Substitutions in a nanobody directed at a Paenibacillus rhodanese-like protein

The starting design was a 126-residue nanobody that sat against a rhodanese-like domain-containing protein from Paenibacillus, mainly through its CDR3 loop. All structures were computed, so every binding effect is a prediction rather than a measurement.

Target sequence: MFIWMIILAAIFLSQLRNQWPVKGLQYISAIELRKMKNSTTLKIIDVRDASDFYEDHCTDAINIYVGRLPFVWSNHIRDGDTIVLLGTDHRSINKSARILNKKAGIKSIYAAFYQNINDPKINKRIICS

Starting design: EVQLVESGGGLVQPGGSLRLSCAASGRSFSDYHMAWFRQAPGQEREFVAGIGWNGRRTLYADSVRGRFTNSRDNSKNTLYLQMNSLRAEDTAVYYCAALSKDGFLGNLILGRPDYWGQGTLVTVSS

In silico complex, binder last:
């Protein structure tokens, strides 16, 4: 009886944590991301699954699916990198940022949507060109 | 609140060098990321160079990379911009800017500092 209550509470707390604002994560627009790309070198990490990335992606982005990120981040991220996460939804982006914050100690992360929900082709053209 | 005063601007020939200074007062200089911006006549103010509160991270606009060096001396509360190999297109009013170290350093690139200086004019002309 108490074991199931603990399990359900853990599941509930995990869901709340996933929706909570991420300390050290700042969402930016496609135009803002383009401005940053023009000014300095960025580490752009596309956190979508590999099939979505294979079908269409920015050539300068690295695909690291959010589920693999805890295990492979150190192969791709160096100290001092300016990191931008690309994804299609807040949940996967926020989870990726929490992983980098916890595993890599990275406290300053930008995020942008690979596709705008209302107009997905516009974001890609601005970000990837 | 921090107050920023730029100095060192002037007239220089193409290929010449200038060193700009920005004196900060009012609050601890080491609590701020610092940056240089510039604005040419008829143009929007643009990011030139940024440096983290502890001096370990530096950011440069592509147009100035390799020619300009941004540095800071926290013991003197002073930000510096060494400008070498100056070109006519570098002619602008140069502004010192500060951003709380709690803010994202990259926000300087986005033109979002907390405080601005008054500016110092740099003219590159033969």
């Amino acid at each position: 009886m108490f074991i199931w209550m603990i399990i359900l509470a853990a599941i509930f707390l995990s869901q709340l944590r996933n929706q909570w604002p991420v300390k050290g994560l700042q969402y930016i627009s496609a135009i803002e991301l383009r401005k940053m790309k023009n000014s300095t070198t960025l580490k752009i990490i596309d956190v979508r699954d590999a099939s979505d990335f294979y079908e269409d992606h920015c050539t300068d982005a690295i695909n690291i699916y959010v589920g693999r990120l805890p295990f492979v981040w150190s192969n791709h991220i160096r100290d001092g990198d300016t990191i931008v996460l690309l994804g299609t939804d807040h949940r996967s982006i926020n989870k990726s940022a929490r992983i980098l914050n916890k595993k890599a100690g990275i406290k300053s992360i930008y995020a942008a949507f690979y596709q705008n929900i209302n107009d997905p082709k516009i974001n890609k053209r601005i970000i990837c060109s | 609140e921090v107050q920023l005063v730029e100095s060192g601007g002037g007239l220089v020939q193409p290929g010449g060098s200038l060193r700009l200074s920005c004196a900060a007062s009012g609050r601890s200089f080491s609590d701020y990321h610092m940056a240089w911006f510039r604005q040419a006549p008829g143009q929007e103010r643009e990011f030139v160079a940024g440096i983290g509160w502890n001096g370990r991270r530096t950011l440069y606009a592509d147009s100035v990379r390799g020619r300009f060096t941004n540095s800071r001396d926290n013991s003197k509360n002073t930000l510096y911009l060494q400008m070498n190999s100056l070109r006519a297109e570098d002619t602008a009013v140069y502004y010192c800017a500060a951003l709380s170290k709690d803010g994202f350093l990259g926000n300087l690139i986005l033109g979002r500092p907390d405080y601005w200086g008054q500016g110092t004019l740099v003219t590159v002309s033969s």

Numbering is sequential along each chain and follows no antibody scheme. In CDR3, Phe104 lay against target Gly24, Leu25, Gln26, Ser108 and Tyr110. Binder Asn107 hydrogen-bonded to target strand residues Gln26 and Tyr110, and binder Gly106 made a backbone hydrogen bond with the latter. Binder Ile109 and Leu110 covered Met36 on a target helix, whose Glu32 formed a salt bridge with binder Arg112. From CDR2, Arg57 hydrogen-bonded to target Thr82. Each round modified the incumbent, the best design up to that point.

Round 1 combined F104Y and G106P, at positions that both contacted target Tyr110. The resulting binder was predicted to engage the target far more tightly and became the incumbent. The pose shifted, leaving Tyr104 against target Ser108 and Tyr110, and Pro106 against target Thr82 and Tyr110. In the binder framework, Phe47 now reached target Ser39, and Asp62 formed a backbone-to-backbone hydrogen bond with target Asn38. Proline may have stiffened the loop favorably, but neither substitution could be credited alone.

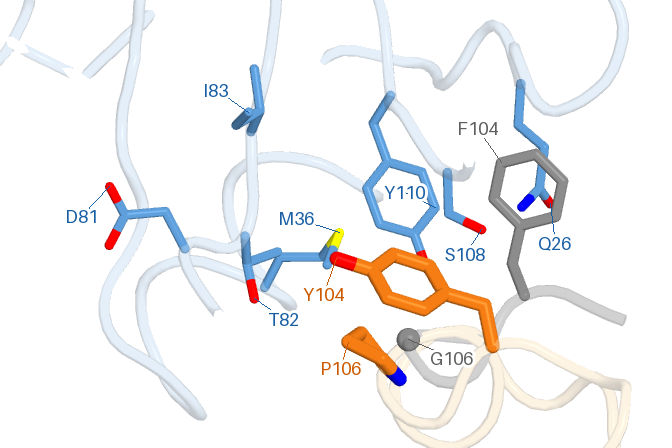
F104Y and G106P near target Thr82, Ser108 and Tyr110, with old side chains gray, new ones orange and target residues blue. In every panel, a dashed line is a polar contact in that particular model; some don't hold up in repeat predictions, and the text doesn't count them.

Round 2 introduced R56D at a CDR2 arginine with no steady target contact. With this change, binding was expected to be far poorer, and no reliable pose emerged. Direct contacts did not explain this, although the charge reversal may have disturbed the loop or longer-range electrostatics.

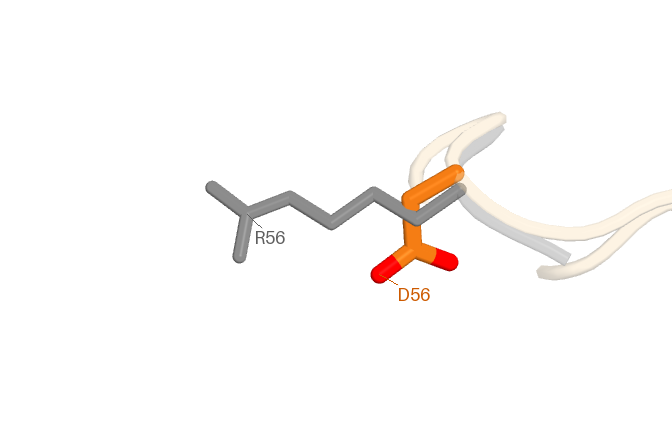
R56D overlaid on the incumbent's pose, with no target residue near enough to draw.

Round 3 applied Y104H to the tyrosine resting on target Ser108 and Tyr110. On its own, it appeared to disfavor modelled binding. His104 hydrogen-bonded to target Ser108 but left Tyr110, suggesting that the polar bond did not repay the lost aromatic packing.

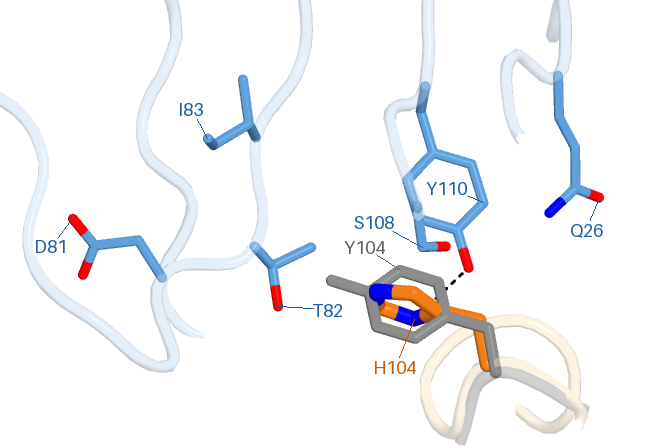
Y104H beside target Ser108 and Tyr110.

Round 4 paired R57S with I109T. In the incumbent, Arg57 hydrogen-bonded to target Thr40 and Thr82, while Ile109 nestled among target Lys35, Met36, Ser39 and Thr40. The predicted interface was far worse, and the binder could not be placed with confidence. Serine's short reach, threonine's polarity or both could have been responsible.

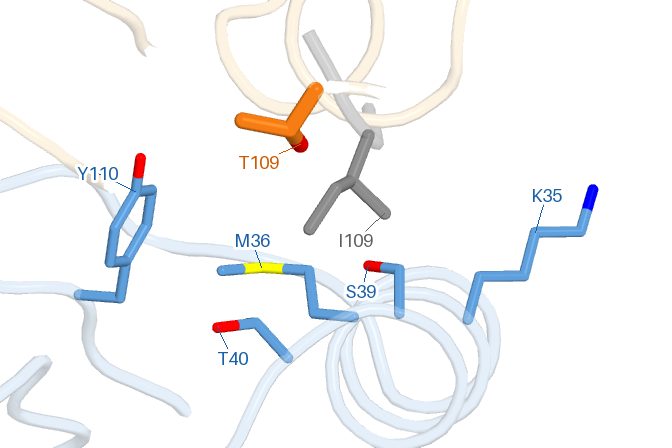
I109T among target Lys35, Met36, Ser39 and Thr40.

Round 5 made P113A at a CDR3 proline lacking any persistent target contact. It rendered the nanobody a stronger predicted binder and was carried forward. Ala113 likewise made no steady contact, and binder Leu110 lost its packing against target Tyr110. The contacts did not account for the gain, though removing proline's backbone constraint may have let the loop relax.

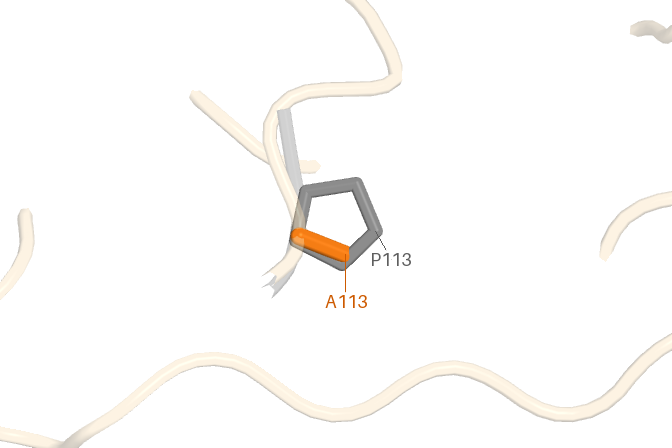
P113A, with no target residue close enough to show.

Round 6 joined P106T and L110M. Pro106 had touched target Thr82 and Tyr110, and Leu110 target Glu32 and Met36. This binder was modelled as engaging far less tightly than the incumbent. Thr106 hydrogen-bonded to target Tyr110 but left Thr82, Met110 additionally reached target Ile28 and Tyr110, and binder Tyr104 met target Lys107. Greater flexibility at either substituted position may have outweighed the added contacts.

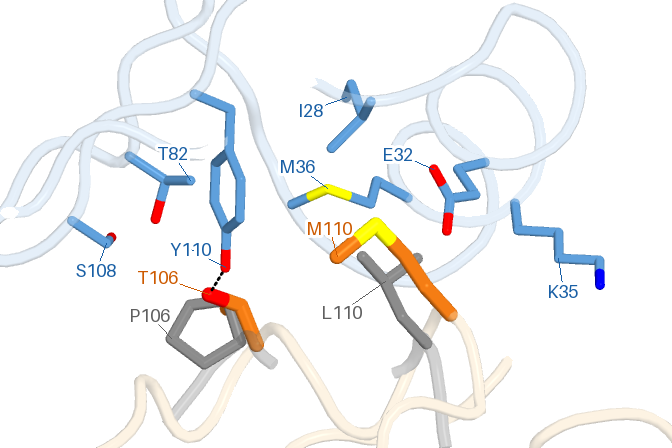
P106T and L110M with target Ile28, Glu32, Met36, Thr82 and Tyr110.

Round 7 applied I109S and L110A to the neighbors covering the target helix around Met36. With both made, predicted binding was much poorer, and no dependable pose was found. Shrinking the two side chains probably removed too much hydrophobic surface.

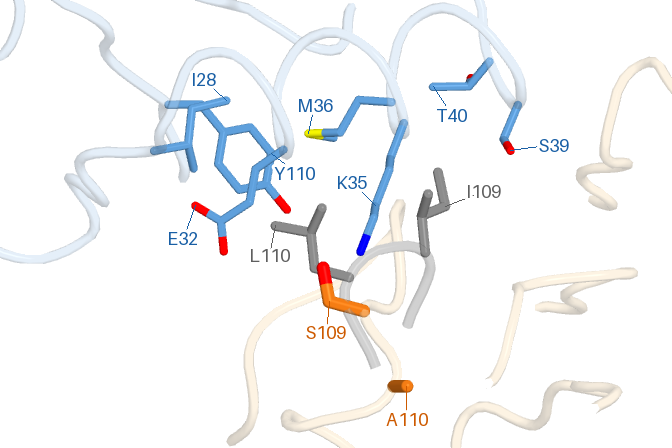
I109S and L110A overlaid on the incumbent's pose, near target Glu32, Met36 and Ser39.

Round 8 combined Y104V, facing target Ser108 and Tyr110, with I109P, facing target Lys35, Met36, Ser39 and Thr40. Together they appeared to disfavor computed binding strongly. In a shifted pose, Val104 kept only target Ser108, Pro109 kept only target Ser39, and binder Arg57 lost its bond to target Thr82. Thinner packing at both patches was the likely cause.

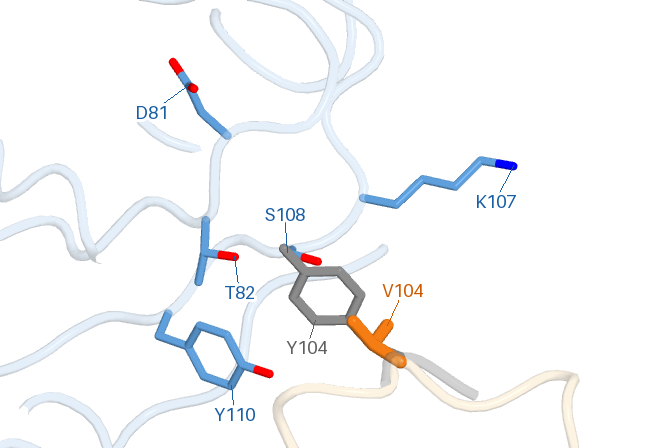
Y104V near target Lys107, Ser108 and Tyr110.

Round 9 paired L59F with Y104R. Leu59 in CDR2 had only grazed target Ser39 and Thr40, while Tyr104 leaned on target Ser108 and Tyr110. The interface was predicted to be worse than the incumbent's. Phe59 met target Thr40, and Arg104 kept both tyrosine contacts while hydrogen-bonding to the target backbone at Gly24 and Ile109. However, binder Pro106 left target Thr82, binder Asn107 lost its backbone bond with target Tyr110, and binder Arg112 lost its bond to target Gln26. These losses may have exceeded the gains.

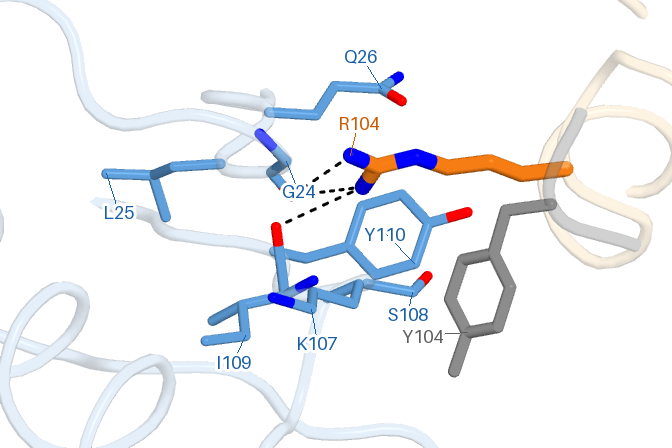
Y104R with target Gly24, Ser108, Ile109 and Tyr110.

Round 10 introduced R112N at the arginine that bonded to target Gln26 and paired with Glu32. It made the nanobody a far weaker predicted binder, with no convincing placement. Asparagine, short and neutral, presumably could not replace the salt bridge.

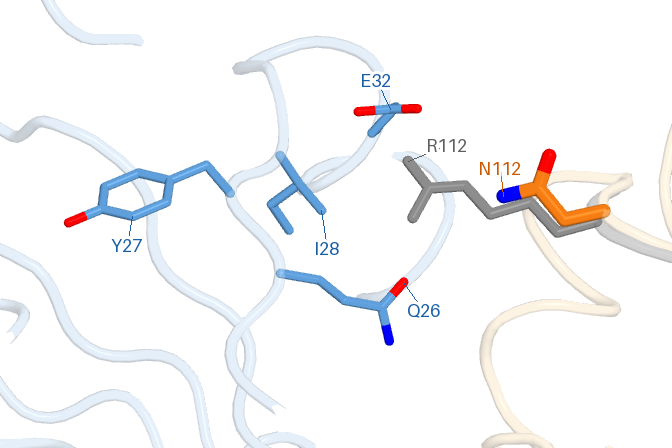
R112N overlaid on the incumbent's pose, near target Gln26 and Glu32.

Round 11 combined Y104F, beside target Ser108 and Tyr110, with L110P, beside target Glu32 and Met36. The variant was expected to engage much less tightly, and its pose was uncertain. Proline may have distorted the loop at the target helix, but its effect was not separated from loss of the tyrosine hydroxyl.

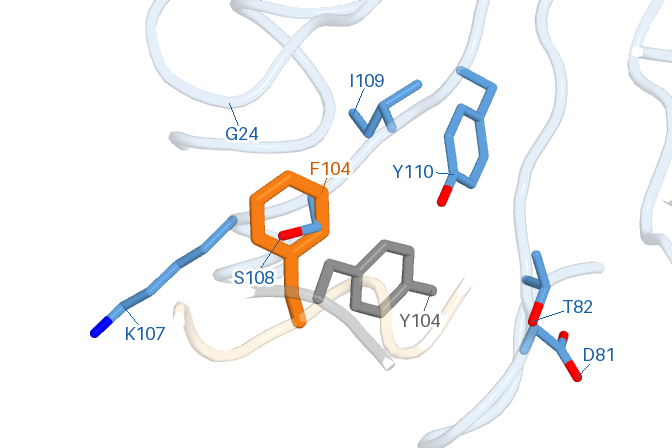
Y104F overlaid on the incumbent's pose, near target Ser108 and Tyr110.

Round 12 made Y104N, replacing the ring that met target Ser108 and Tyr110. With this substitution, binding was predicted to be poorer. Asn104 offered only a hydrogen bond to target Ser108, probably too little to replace the ring's packing.

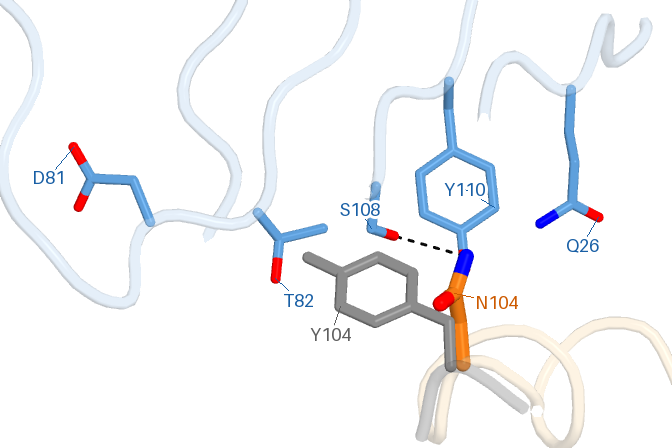
Y104N beside target Ser108 and Tyr110.

Round 13 tested Y104V singly at the same site. Taken alone, it appeared to disfavor modelled binding. Val104 touched target Ser108 but seemed too short to reach Tyr110. The drop was smaller than in round 8, implying that I109P had added to the penalty there.

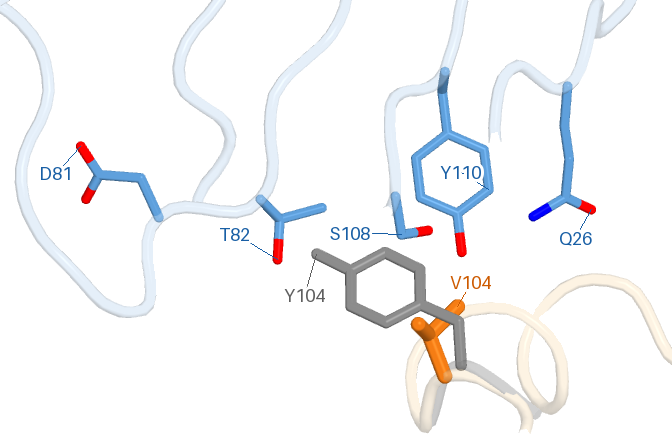
Y104V with target Gln26, Ser108 and Tyr110.

Round 14 applied I109E and L110I to the pair lying over target Met36. The computed interface was far worse than the incumbent's and lacked a trustworthy pose. Burying a charge near methionine was a plausible cause, although isoleucine's different branching could also have mattered.

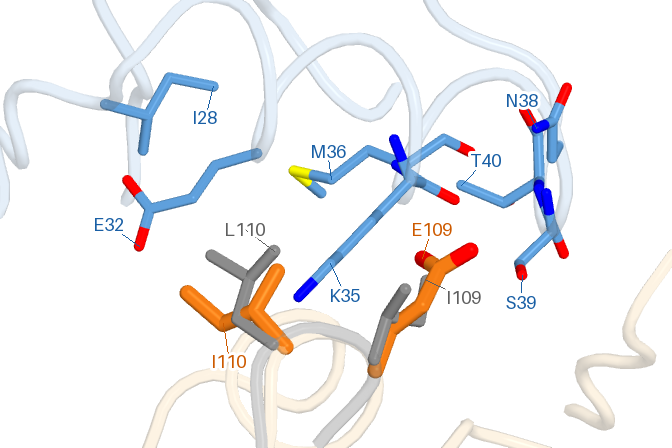
I109E and L110I overlaid on the incumbent's pose, near target Glu32, Lys35 and Met36.

Round 15 introduced Y104E where tyrosine contacted target Ser108 and Tyr110. It left the binder with lower predicted affinity. Glu104 retained only target Ser108, again suggesting that packing against Tyr110 mattered.

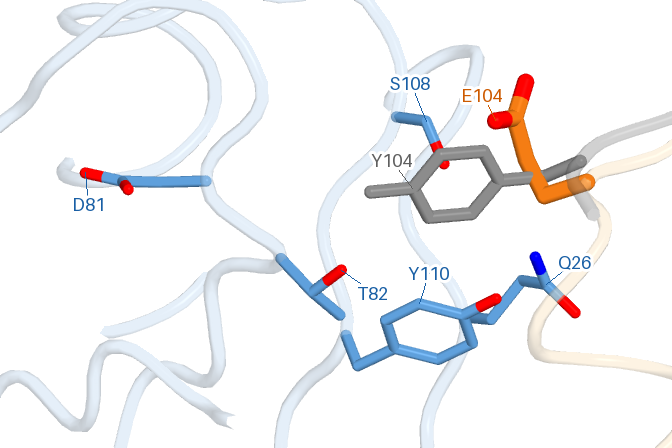
Y104E beside target Ser108 and Tyr110.

Round 16 combined R57E and R112K. Arg57 had bonded to target Thr82, and Arg112 to target Gln26 and Glu32. With both replaced, binding was expected to be far poorer, and no reliable pose was obtained. Either the charge reversal or lysine's more limited hydrogen bonding could have been responsible.

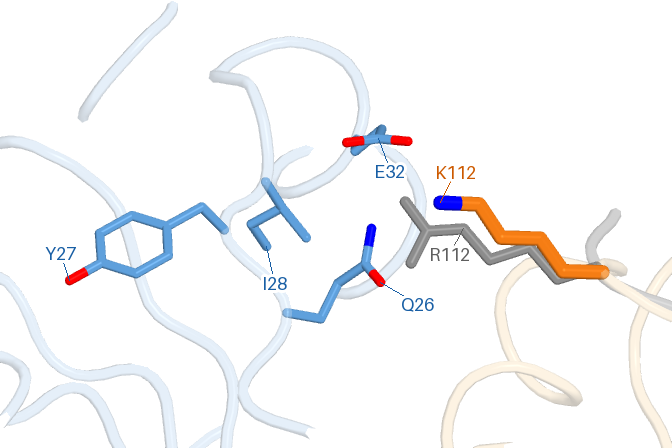
R112K near target Gln26 and Glu32.

The best design overall came from round 5 and carried F104Y, G106P and P113A. It was predicted to bind far better than the starting design, through a confidently modelled interface.

Final design: EVQLVESGGGLVQPGGSLRLSCAASGRSFSDYHMAWFRQAPGQEREFVAGIGWNGRRTLYADSVRGRFTNSRDNSKNTLYLQMNSLRAEDTAVYYCAALSKDGYLPNLILGRADYWGQGTLVTVSS

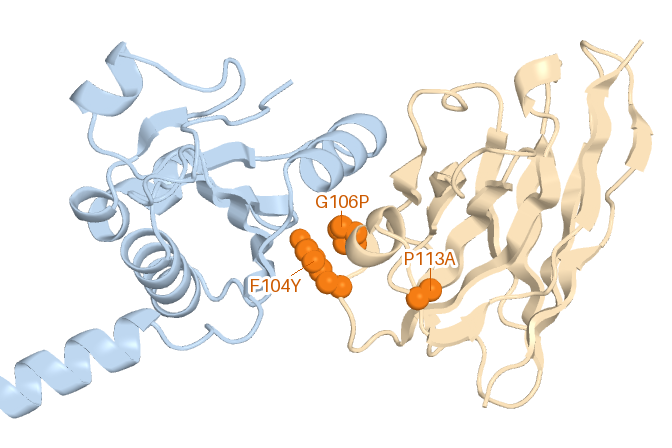
The final complex, with the target pale blue, the binder pale orange and the side chains from F104Y, G106P and P113A as orange spheres.

Against this target, the predictions favored a CDR3 spanning two patches. Around target Tyr110, they favored a large aromatic residue, Tyr104, together with Pro106 and the hydrogen-bonding Asn107, which was never varied. At the target helix, they favored aliphatic Ile109 and Leu110 over target Met36, though these were changed only in double substitutions, and the long, cationic Arg112 opposite target Glu32. Binder Arg57, Phe47 and Asp62 supplied flanking contacts, and alanine was preferred to proline at binder position 113. The predictions disfavored smaller or acidic residues at 104 and asparagine at 112, along with variants that made 56 or 57 acidic or put small, polar or proline residues at 109 and 110. New hydrogen bonds did not improve predicted binding when established packing was lost.